The target is a bacterial HNH endonuclease.

Target sequence: MSFILVKNKNNTTGKTLPTGYTSWLDFWEKSKRKKALVCERMLCKNTAEVGGHVIKSGEGNKEYILPLCKDCNHTSNIEEFKAWESDLIAVKN

Starting minibinder sequence: DELEAELAKSDAGLSPDEKLGRQLLRFGLRQLKKLRKLMKKKGTKNRRAINRYKRQMKALRAARGKSPEAIPMVVMEIKRQIVIIKRLMAQ

Co-folded model of the target and the binder:
């Protein structure tokens, strides 16, 4: 397990939600087989509200889903933040 | 208590990993203190909620001596348990 730097993907080139899921958060919960209880930004106190699209530092534009609150997922939040790598779900092409 | 006094000290001279660890411990403590105030305000009698709170305070205090990798795990669990405790309080 590692604690790594990620950032919000701030453009509209994200992947389409796979068939059979009601939301990206639902996709994350089913993929991890657990409930997304909390915003996964390490120092955030809020509950999870969305499946946020993030990029790992150093991997270019490869896209992952991470549970976030709406505030942390807001497009104005461009700063890198630390998250558990094991809580990321890759978006398959 | 001893954790509160330790975390009130300056971060001057600490490595980046040490500063992050202390930041996470301060965050965890702040969240548990807010929860305790809420539990007192609501007059919570739910034994499971109270026991979970006490367990998380114990875990946070024990995290002082843990590795930099272990502190984030403890704090993430505290965040999850706070959600669970709040749901128990609503029952």
């Amino acid at each position: 397990m590692s604690f790594i730097l990620v950032k919000n993907k701030n453009n509209t080139t994200g992947k389409t939600l796979p068939t059979g899921y009601t939301s990206w958060l639902d996709f994350w919960e089913k993929s991890k087989r657990k409930k997304a209880l909390v915003c996964e930004r390490m120092l955030c106190k809020n509950t999870a509200e969305v499946g946020g699209h993030v990029i790992k530092s150093g991997e270019g534009n490869k896209e992952y889903i991470l549970p976030l609150c709406k505030d942390c997922n807001h497009t104005s939040n461009i700063e890198e933040f630390k998250a558990w790598e094991s809580d990321l779900i890759a978006v398959k092409n | 208590d001893e954790l509160e006094a330790e975390l009130a000290k300056s971060d001057a001279g600490l490595s980046p990993d040490e500063k992050l660890g202390r930041q996470l411990l301060r965050f965890g403590l702040r969240q548990l203190k807010k929860l305790r105030k809420l539990m007192k305000k609501k007059g919570t009698k739910n034994r499971r909620a109270i026991n979970r709170y006490k367990r998380q305070m114990k875990a946070l205090r024990a995290a002082r001596g843990k590795s930099p990798e272990a502190i984030p795990m403890v704090v993430m669990e505290i965040k999850r348990q706070i959600v669970i405790i709040k749901r128990l309080m609503a029952q």

All structures and binding effects described here, however plausible, are computed predictions rather than measurements.

Should the binder substitution Pro72Gly be avoided?

Prediction: No, it boosts binding over the starting design. Pro72, in the binder's fourth helix, rests against the target's Phe3, Met42 and Trp84, whereas glycine only grazes Trp84. Binder Glu69 now reaches Phe3 and Trp84, while binder Arg80 loses both its salt bridge to target Asp87 and its proximity to the like charge of target Lys34. Removing the proline ring may let the helix settle more comfortably against these bulky side chains. This variant becomes the best design so far.

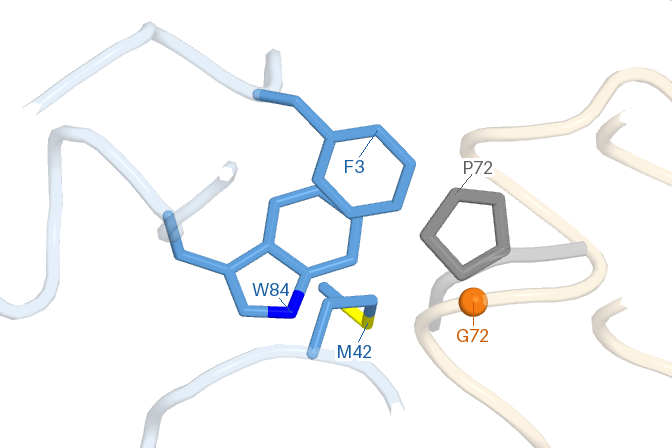
Pro72Gly, with the old side chain in gray, the new residue in orange and the target's Phe3, Met42 and Trp84 in blue. Dashes in these pictures mark polar contacts in a single prediction; only those that persist from model to model count as bonds in the text.

Would you rate Phe27Arg as positive, negative or null for affinity?

Prediction: Strongly negative, most likely. In the best design so far, Phe27 extends from the binder's second helix to lie across target Leu43, Cys44 and Lys45. With arginine, no reliable bound arrangement emerges, so its contacts are unknown. Losing the flat, nonpolar ring is a plausible cause, and a positive charge near Lys45 could add to the cost.

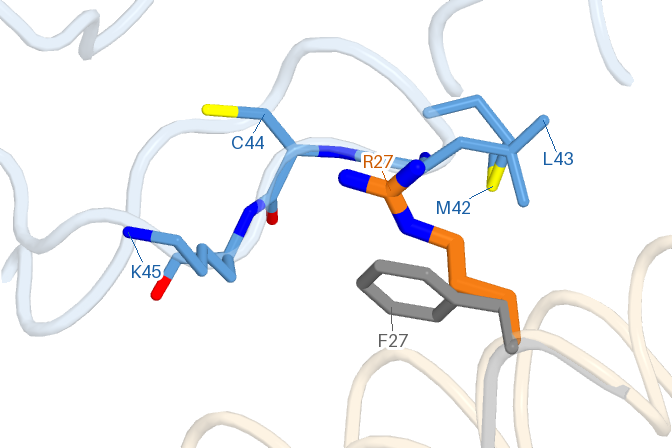
Phe27Arg, laid onto the earlier design's pose, with target Met42, Leu43, Cys44 and Lys45.

Would you estimate that Met76Arg/Arg87Ile improves, impairs or maintains binding?

Prediction: It likely improves it. Both positions are in the fourth helix. Binder Met76 touches target Glu40, Met42 and Trp84; arginine keeps the Trp84 contact and forms salt bridges with target Glu40 and Asp87, despite lying near the target's positive Lys34. Binder Arg87 skims target Leu37, while isoleucine makes no lasting contact.

Elsewhere, binder Val83 meets Leu37, and binder Arg80 hydrogen bonds to the backbone of target Lys35, again approaching Lys34. The salt bridges offer an appealing explanation, but neither substitution is tested alone, so neither can take the credit. Both are carried forward.

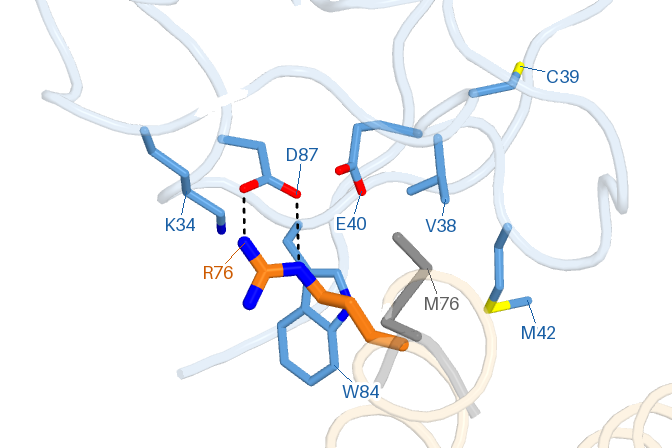
Met76Arg among target Lys34, Val38, Cys39, Glu40, Met42, Trp84 and Asp87.

Does Val83Asn leave binding intact?

Prediction: No, it impairs binding severely. Val83, in the binder's fourth helix, makes a hydrophobic contact with target Leu37. Asparagine only brushes target Leu37, Val38 and Thr47. The hydrogen bonds from binder Lys79 and Arg80 to the backbones of target Arg41 and Lys35, respectively, also disappear. A polar amide is probably a poor partner for the leucine, and Val83 stays.

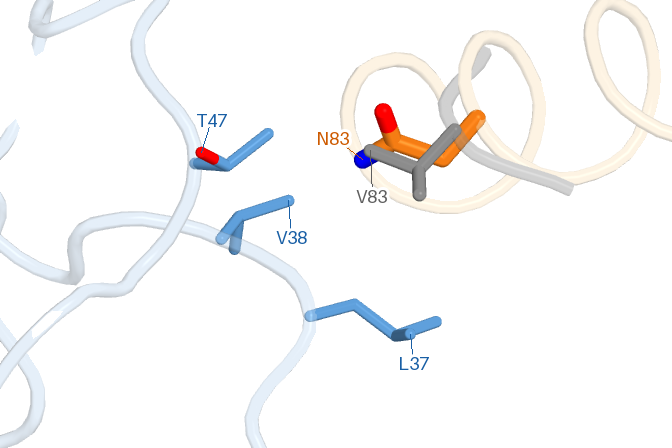
Val83Asn beside target Leu37, Val38 and Thr47.

Can you tell whether Leu24Trp/Phe27Ser improves or worsens binding to the target?

Prediction: It worsens it greatly. On the binder's second helix, Leu24 sits against target Met42 and Leu43, and Phe27 covers target Leu43, Cys44 and Lys45. The variant cannot be placed on the target with confidence. Tryptophan might crowd one spot while serine leaves the next uncovered, but their effects cannot be separated.

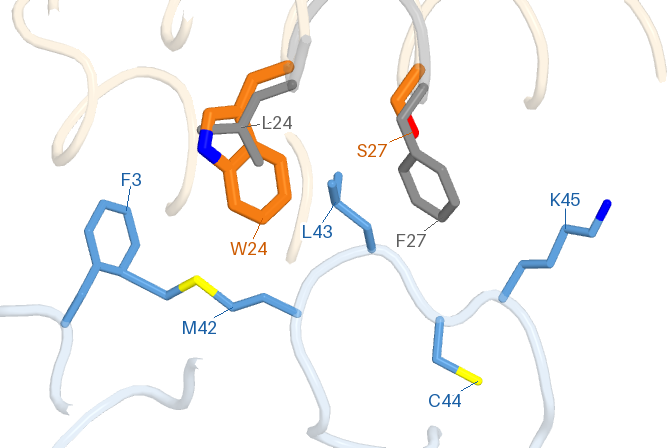
Leu24Trp/Phe27Ser with target Phe3, Met42, Leu43, Cys44 and Lys45.

Should Lys79Phe be avoided?

Prediction: Yes, binding drops sharply. From the fourth helix, binder Lys79 lies along target Val38 and hydrogen bonds to the backbone of the target loop at Cys39, Arg41 and Cys44. A flexible chain tipped with an ammonium group is well suited to gathering backbone carbonyls. A phenyl ring cannot donate these bonds, which may be why the variant has no convincing modelled complex.

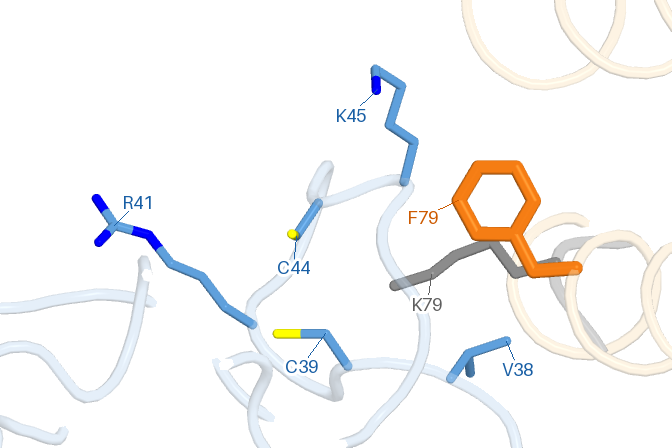
Lys79Phe with target Val38, Cys39, Arg41, Cys44 and Lys45.

Is Gln23Val/Gly72Met positive, negative or null for affinity?

Prediction: Very negative, most likely. At position 23 in the binder's second helix, valine touches target Leu43 just as glutamine does. Met72 presses on target Met42 and Trp84, where glycine has only a faint contact with Trp84. However, binder Leu24 loses Leu43, and binder Lys79 loses its bond to the backbone of target Arg41. Filling the space at 72 may displace the binder, though this pair alone cannot show which substitution is responsible.

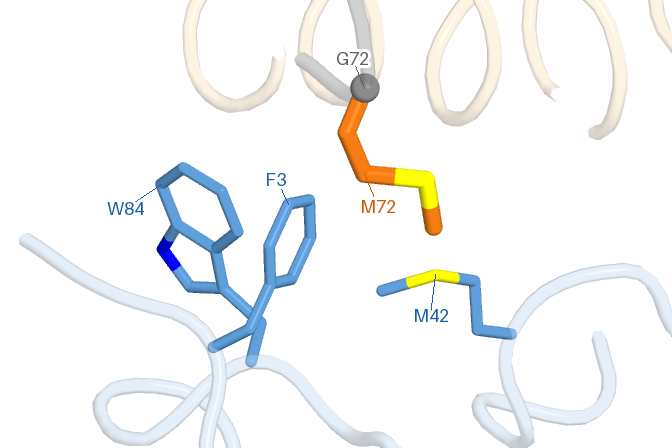
Gly72Met facing target Phe3, Met42 and Trp84.

Do you expect Val83Ile to improve, impair or maintain binding?

Prediction: It likely impairs it. Isoleucine preserves valine's contact with target Leu37 and adds target Thr47. In exchange, binder Ile84 loses its hold on Leu37, and binder Arg80 no longer bonds to the backbone of target Lys35. The penalty is milder than with asparagine, suggesting that this position prefers a nonpolar side chain but has little room for a larger one.

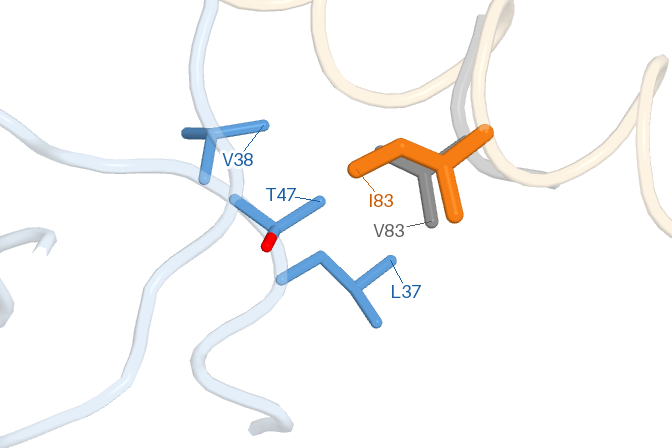
Val83Ile next to target Leu37, Val38 and Thr47.

Does Gln23Glu leave binding intact?

Prediction: Yes, essentially untouched. Glutamine and glutamate have nearly the same shape, and both lean on target Leu43. That contact probably depends on the carbon portion of the side chain, leaving the charge at its tip unimportant. With no clear gain, the best design so far keeps Gln23.

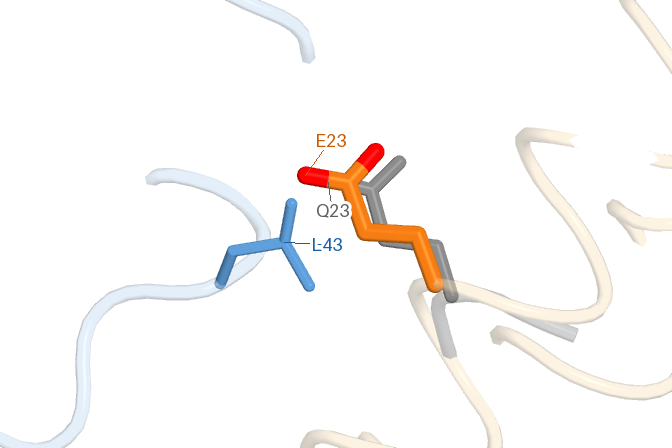
Gln23Glu alongside target Leu43.

Can you tell whether Gln31Trp improves or worsens binding?

Prediction: It worsens it by a wide margin. Binder Gln31, one turn beyond Phe27 in the second helix, hardly reaches target Lys45. Tryptophan makes fuller contact with that lysine, but binder Phe27 then loses both target Cys44 and Lys45. The large indole seems to gain its place at the expense of a more valuable neighbor.

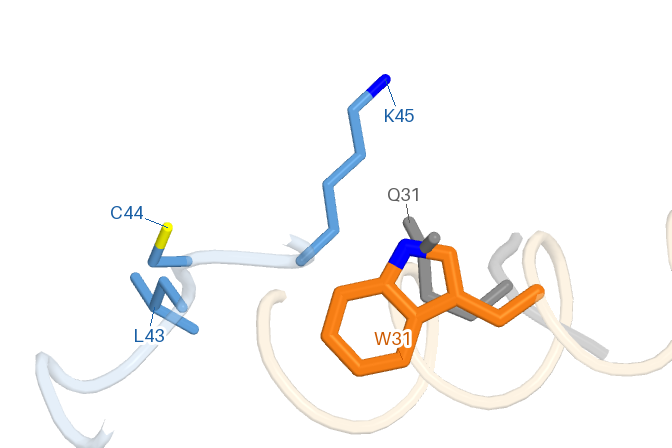
Gln31Trp near target Leu43, Cys44 and Lys45.

Should Leu20Phe be avoided?

Prediction: No, it strengthens binding. In the best design so far, Leu20 of the binder's second helix contacts only target Phe3. Phenylalanine keeps that partner and also reaches target Met42, Leu43 and Lys82. Its broad ring appears to span a largely hydrophobic patch that leucine leaves partly uncovered. Phe20 joins Gly72, Arg76 and Ile87 in the new best design so far.

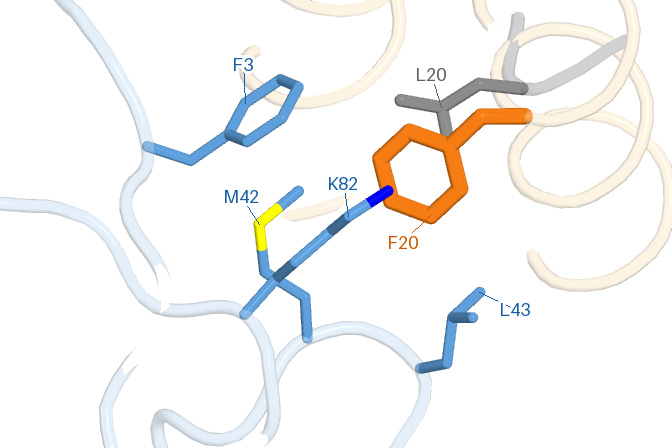
Leu20Phe among target Phe3, Met42, Leu43 and Lys82.

How would you rate Gly72Met on its own for affinity: positive, negative or null?

Prediction: Strongly negative, most likely. Binder Gly72 lightly touches target Met42 and Trp84, whereas methionine settles against target Phe3 and Met42. Binder Phe20 then loses its contacts with target Phe3, Met42 and Leu43. The two binder side chains seem to compete for the same surface. Here the loss can be assigned to Gly72Met alone, supporting the idea that this position needs to stay small.

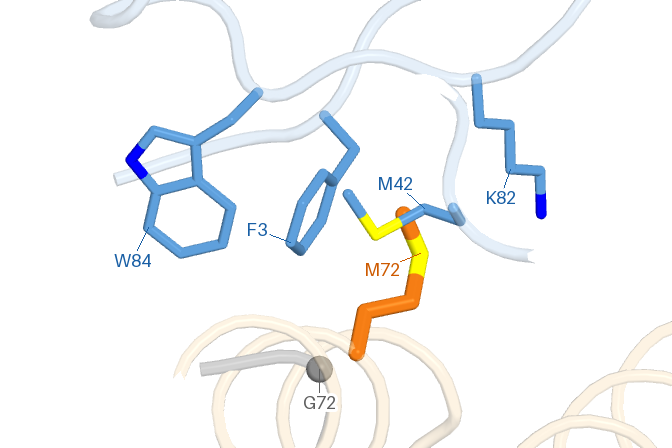
Gly72Met with target Phe3, Met42, Lys82 and Trp84.

Would you estimate that Phe27Tyr improves, impairs or maintains binding?

Prediction: It likely impairs it severely. Tyrosine still rests on target Leu43, but trades phenylalanine's packing against target Cys44 and Lys45 for hydrogen bonds to their backbone. Binder Phe20 also loses Leu43. Making room for the hydroxyl may shift the ring and its helix, and the new hydrogen bonds apparently do not repay the lost packing.

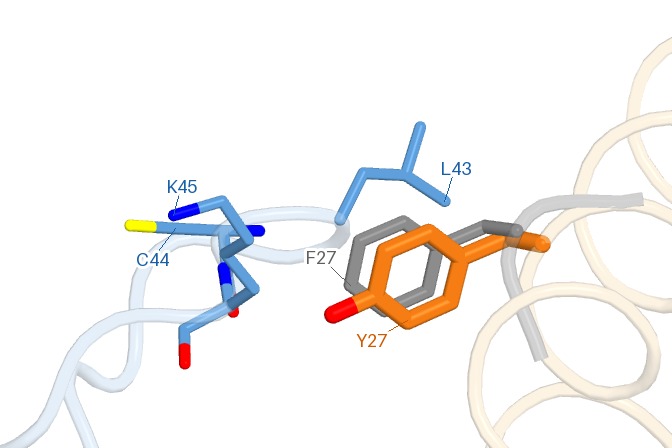
Phe27Tyr beside target Leu43, Cys44 and Lys45.

Does Phe27Ile leave binding intact?

Prediction: No, binding is much weaker. Isoleucine retains target Leu43 but gives up Cys44 and Lys45. Binder Gln31 picks up a contact with Lys45, while binder Lys79 loses its bond to the backbone of target Arg41. Taken with arginine and tyrosine, this suggests that neither hydrophobicity nor aromaticity is enough alone: the site seems to favor the particular shape of a plain phenyl ring.

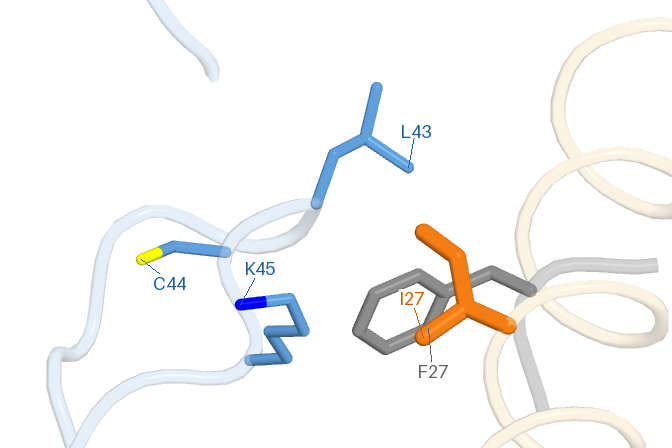
Phe27Ile facing target Leu43, Cys44 and Lys45.

Can you say whether Gly72Phe/Met73Glu improves or worsens binding to the target?

Prediction: It worsens it greatly. Binder Phe72 contacts target Phe3, Met42 and Trp84, a surface glycine scarcely meets. Next door, binder Met73 lies against target Met1 and Trp84, which glutamate only skims. Binder Glu69 gains Trp84, but binder Phe20 loses target Leu43, binder Pro68 loses Phe3, and binder Lys79 loses its bond to target Arg41. Crowding at 72 would fit the earlier variants, although putting a charge in place of the nonpolar Met73 could also contribute.

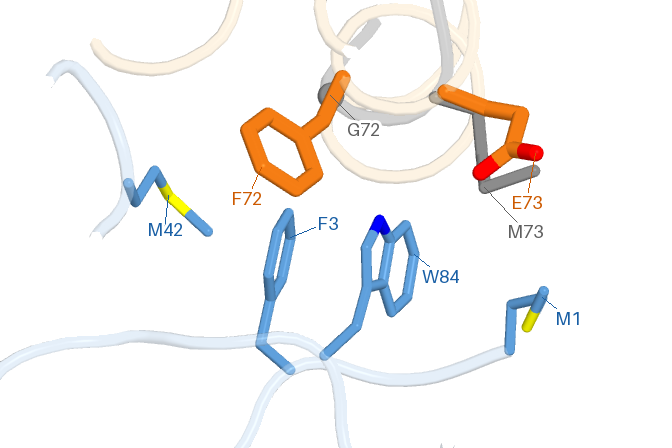
Gly72Phe/Met73Glu with target Met1, Phe3, Met42 and Trp84.

Should Ile84Val be avoided?

Prediction: Not necessarily; it is neutral. In the best design so far, Ile84 of the binder's fourth helix makes only a glancing contact with target Leu37, and the shorter valine has no consistent partner. There seems to be little to lose at this edge of the interface. Ile84 is retained.

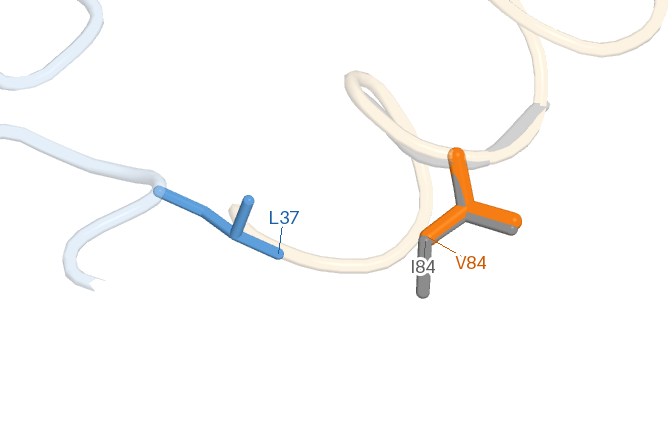
Ile84Val near target Leu37.

Would you call Phe20His positive, negative or null for affinity?

Prediction: Negative, most likely. Histidine keeps phenylalanine's contacts with target Phe3 and Lys82 and adds a hydrogen bond to Lys82, but lets go of target Met42 and Leu43. Leucine misses those same residues, so covering them probably explains the advantage of phenylalanine over both alternatives.

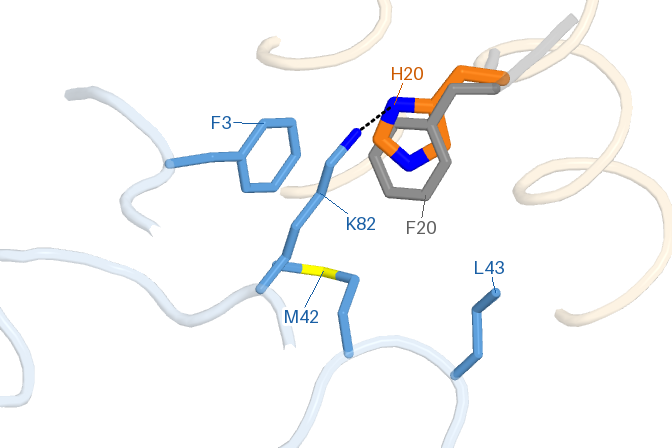
Phe20His among target Phe3, Met42, Leu43 and Lys82.

Do you expect Glu69Gln to improve, impair or maintain binding?

Prediction: It likely maintains it. At this position in the binder's fourth helix, glutamate and glutamine both rest against target Phe3. The glutamate forms no salt bridge with the target, which may explain why removing its charge matters so little. Glu69 stays.

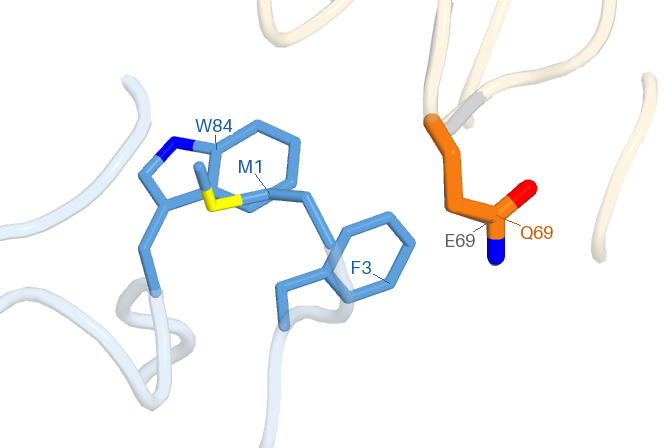
Glu69Gln with target Met1, Phe3 and Trp84.

The best design overall carries Leu20Phe/Pro72Gly/Met76Arg/Arg87Ile. It is predicted to bind far better than the starting design, and its interface is modelled with confidence.

Final sequence: DELEAELAKSDAGLSPDEKFGRQLLRFGLRQLKKLRKLMKKKGTKNRRAINRYKRQMKALRAARGKSPEAIGMVVREIKRQIVIIKILMAQ

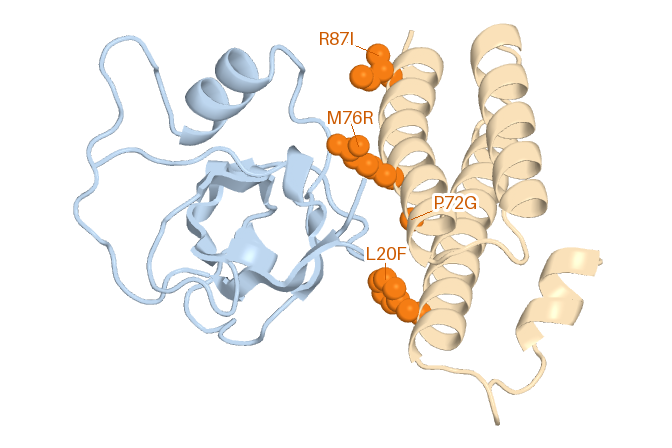
The whole final complex, with the target in pale blue, the binder in pale orange and the side chains that differ from the start as orange spheres.

Against this target, the predictions favor a binder whose second helix covers the area around target Met42 and Leu43 with well-fitted nonpolar side chains. Binder Phe20 links that pair to target Phe3 and Lys82, binder Leu24 sits on the same pair, and binder Phe27 extends from Leu43 over target Cys44 and Lys45. Every replacement tried at 27 is predicted to be very costly.

On the binder's fourth helix, they favor glycine at 72, lysine at 79 to hydrogen bond with the target's loop backbone, and a compact valine at 83 beside target Leu37. Arginine at 76, which ends up against target Trp84 and paired with target Asp87, is favored in combination with binder Ile87. Methionine at 73 covers target Met1 and Trp84, though its own contribution is not isolated. Conservative substitutions at binder positions 23, 69 and 84 make little predicted difference.

The predictions argue against bulk at binder positions 31, 72 and 83, and against polar replacements at 20, 27 and 83. They favor a new contact or hydrogen bond only if the existing ones largely survive, above all the packing of the binder's Phe20 and Phe27 and the backbone bonds made by its Lys79.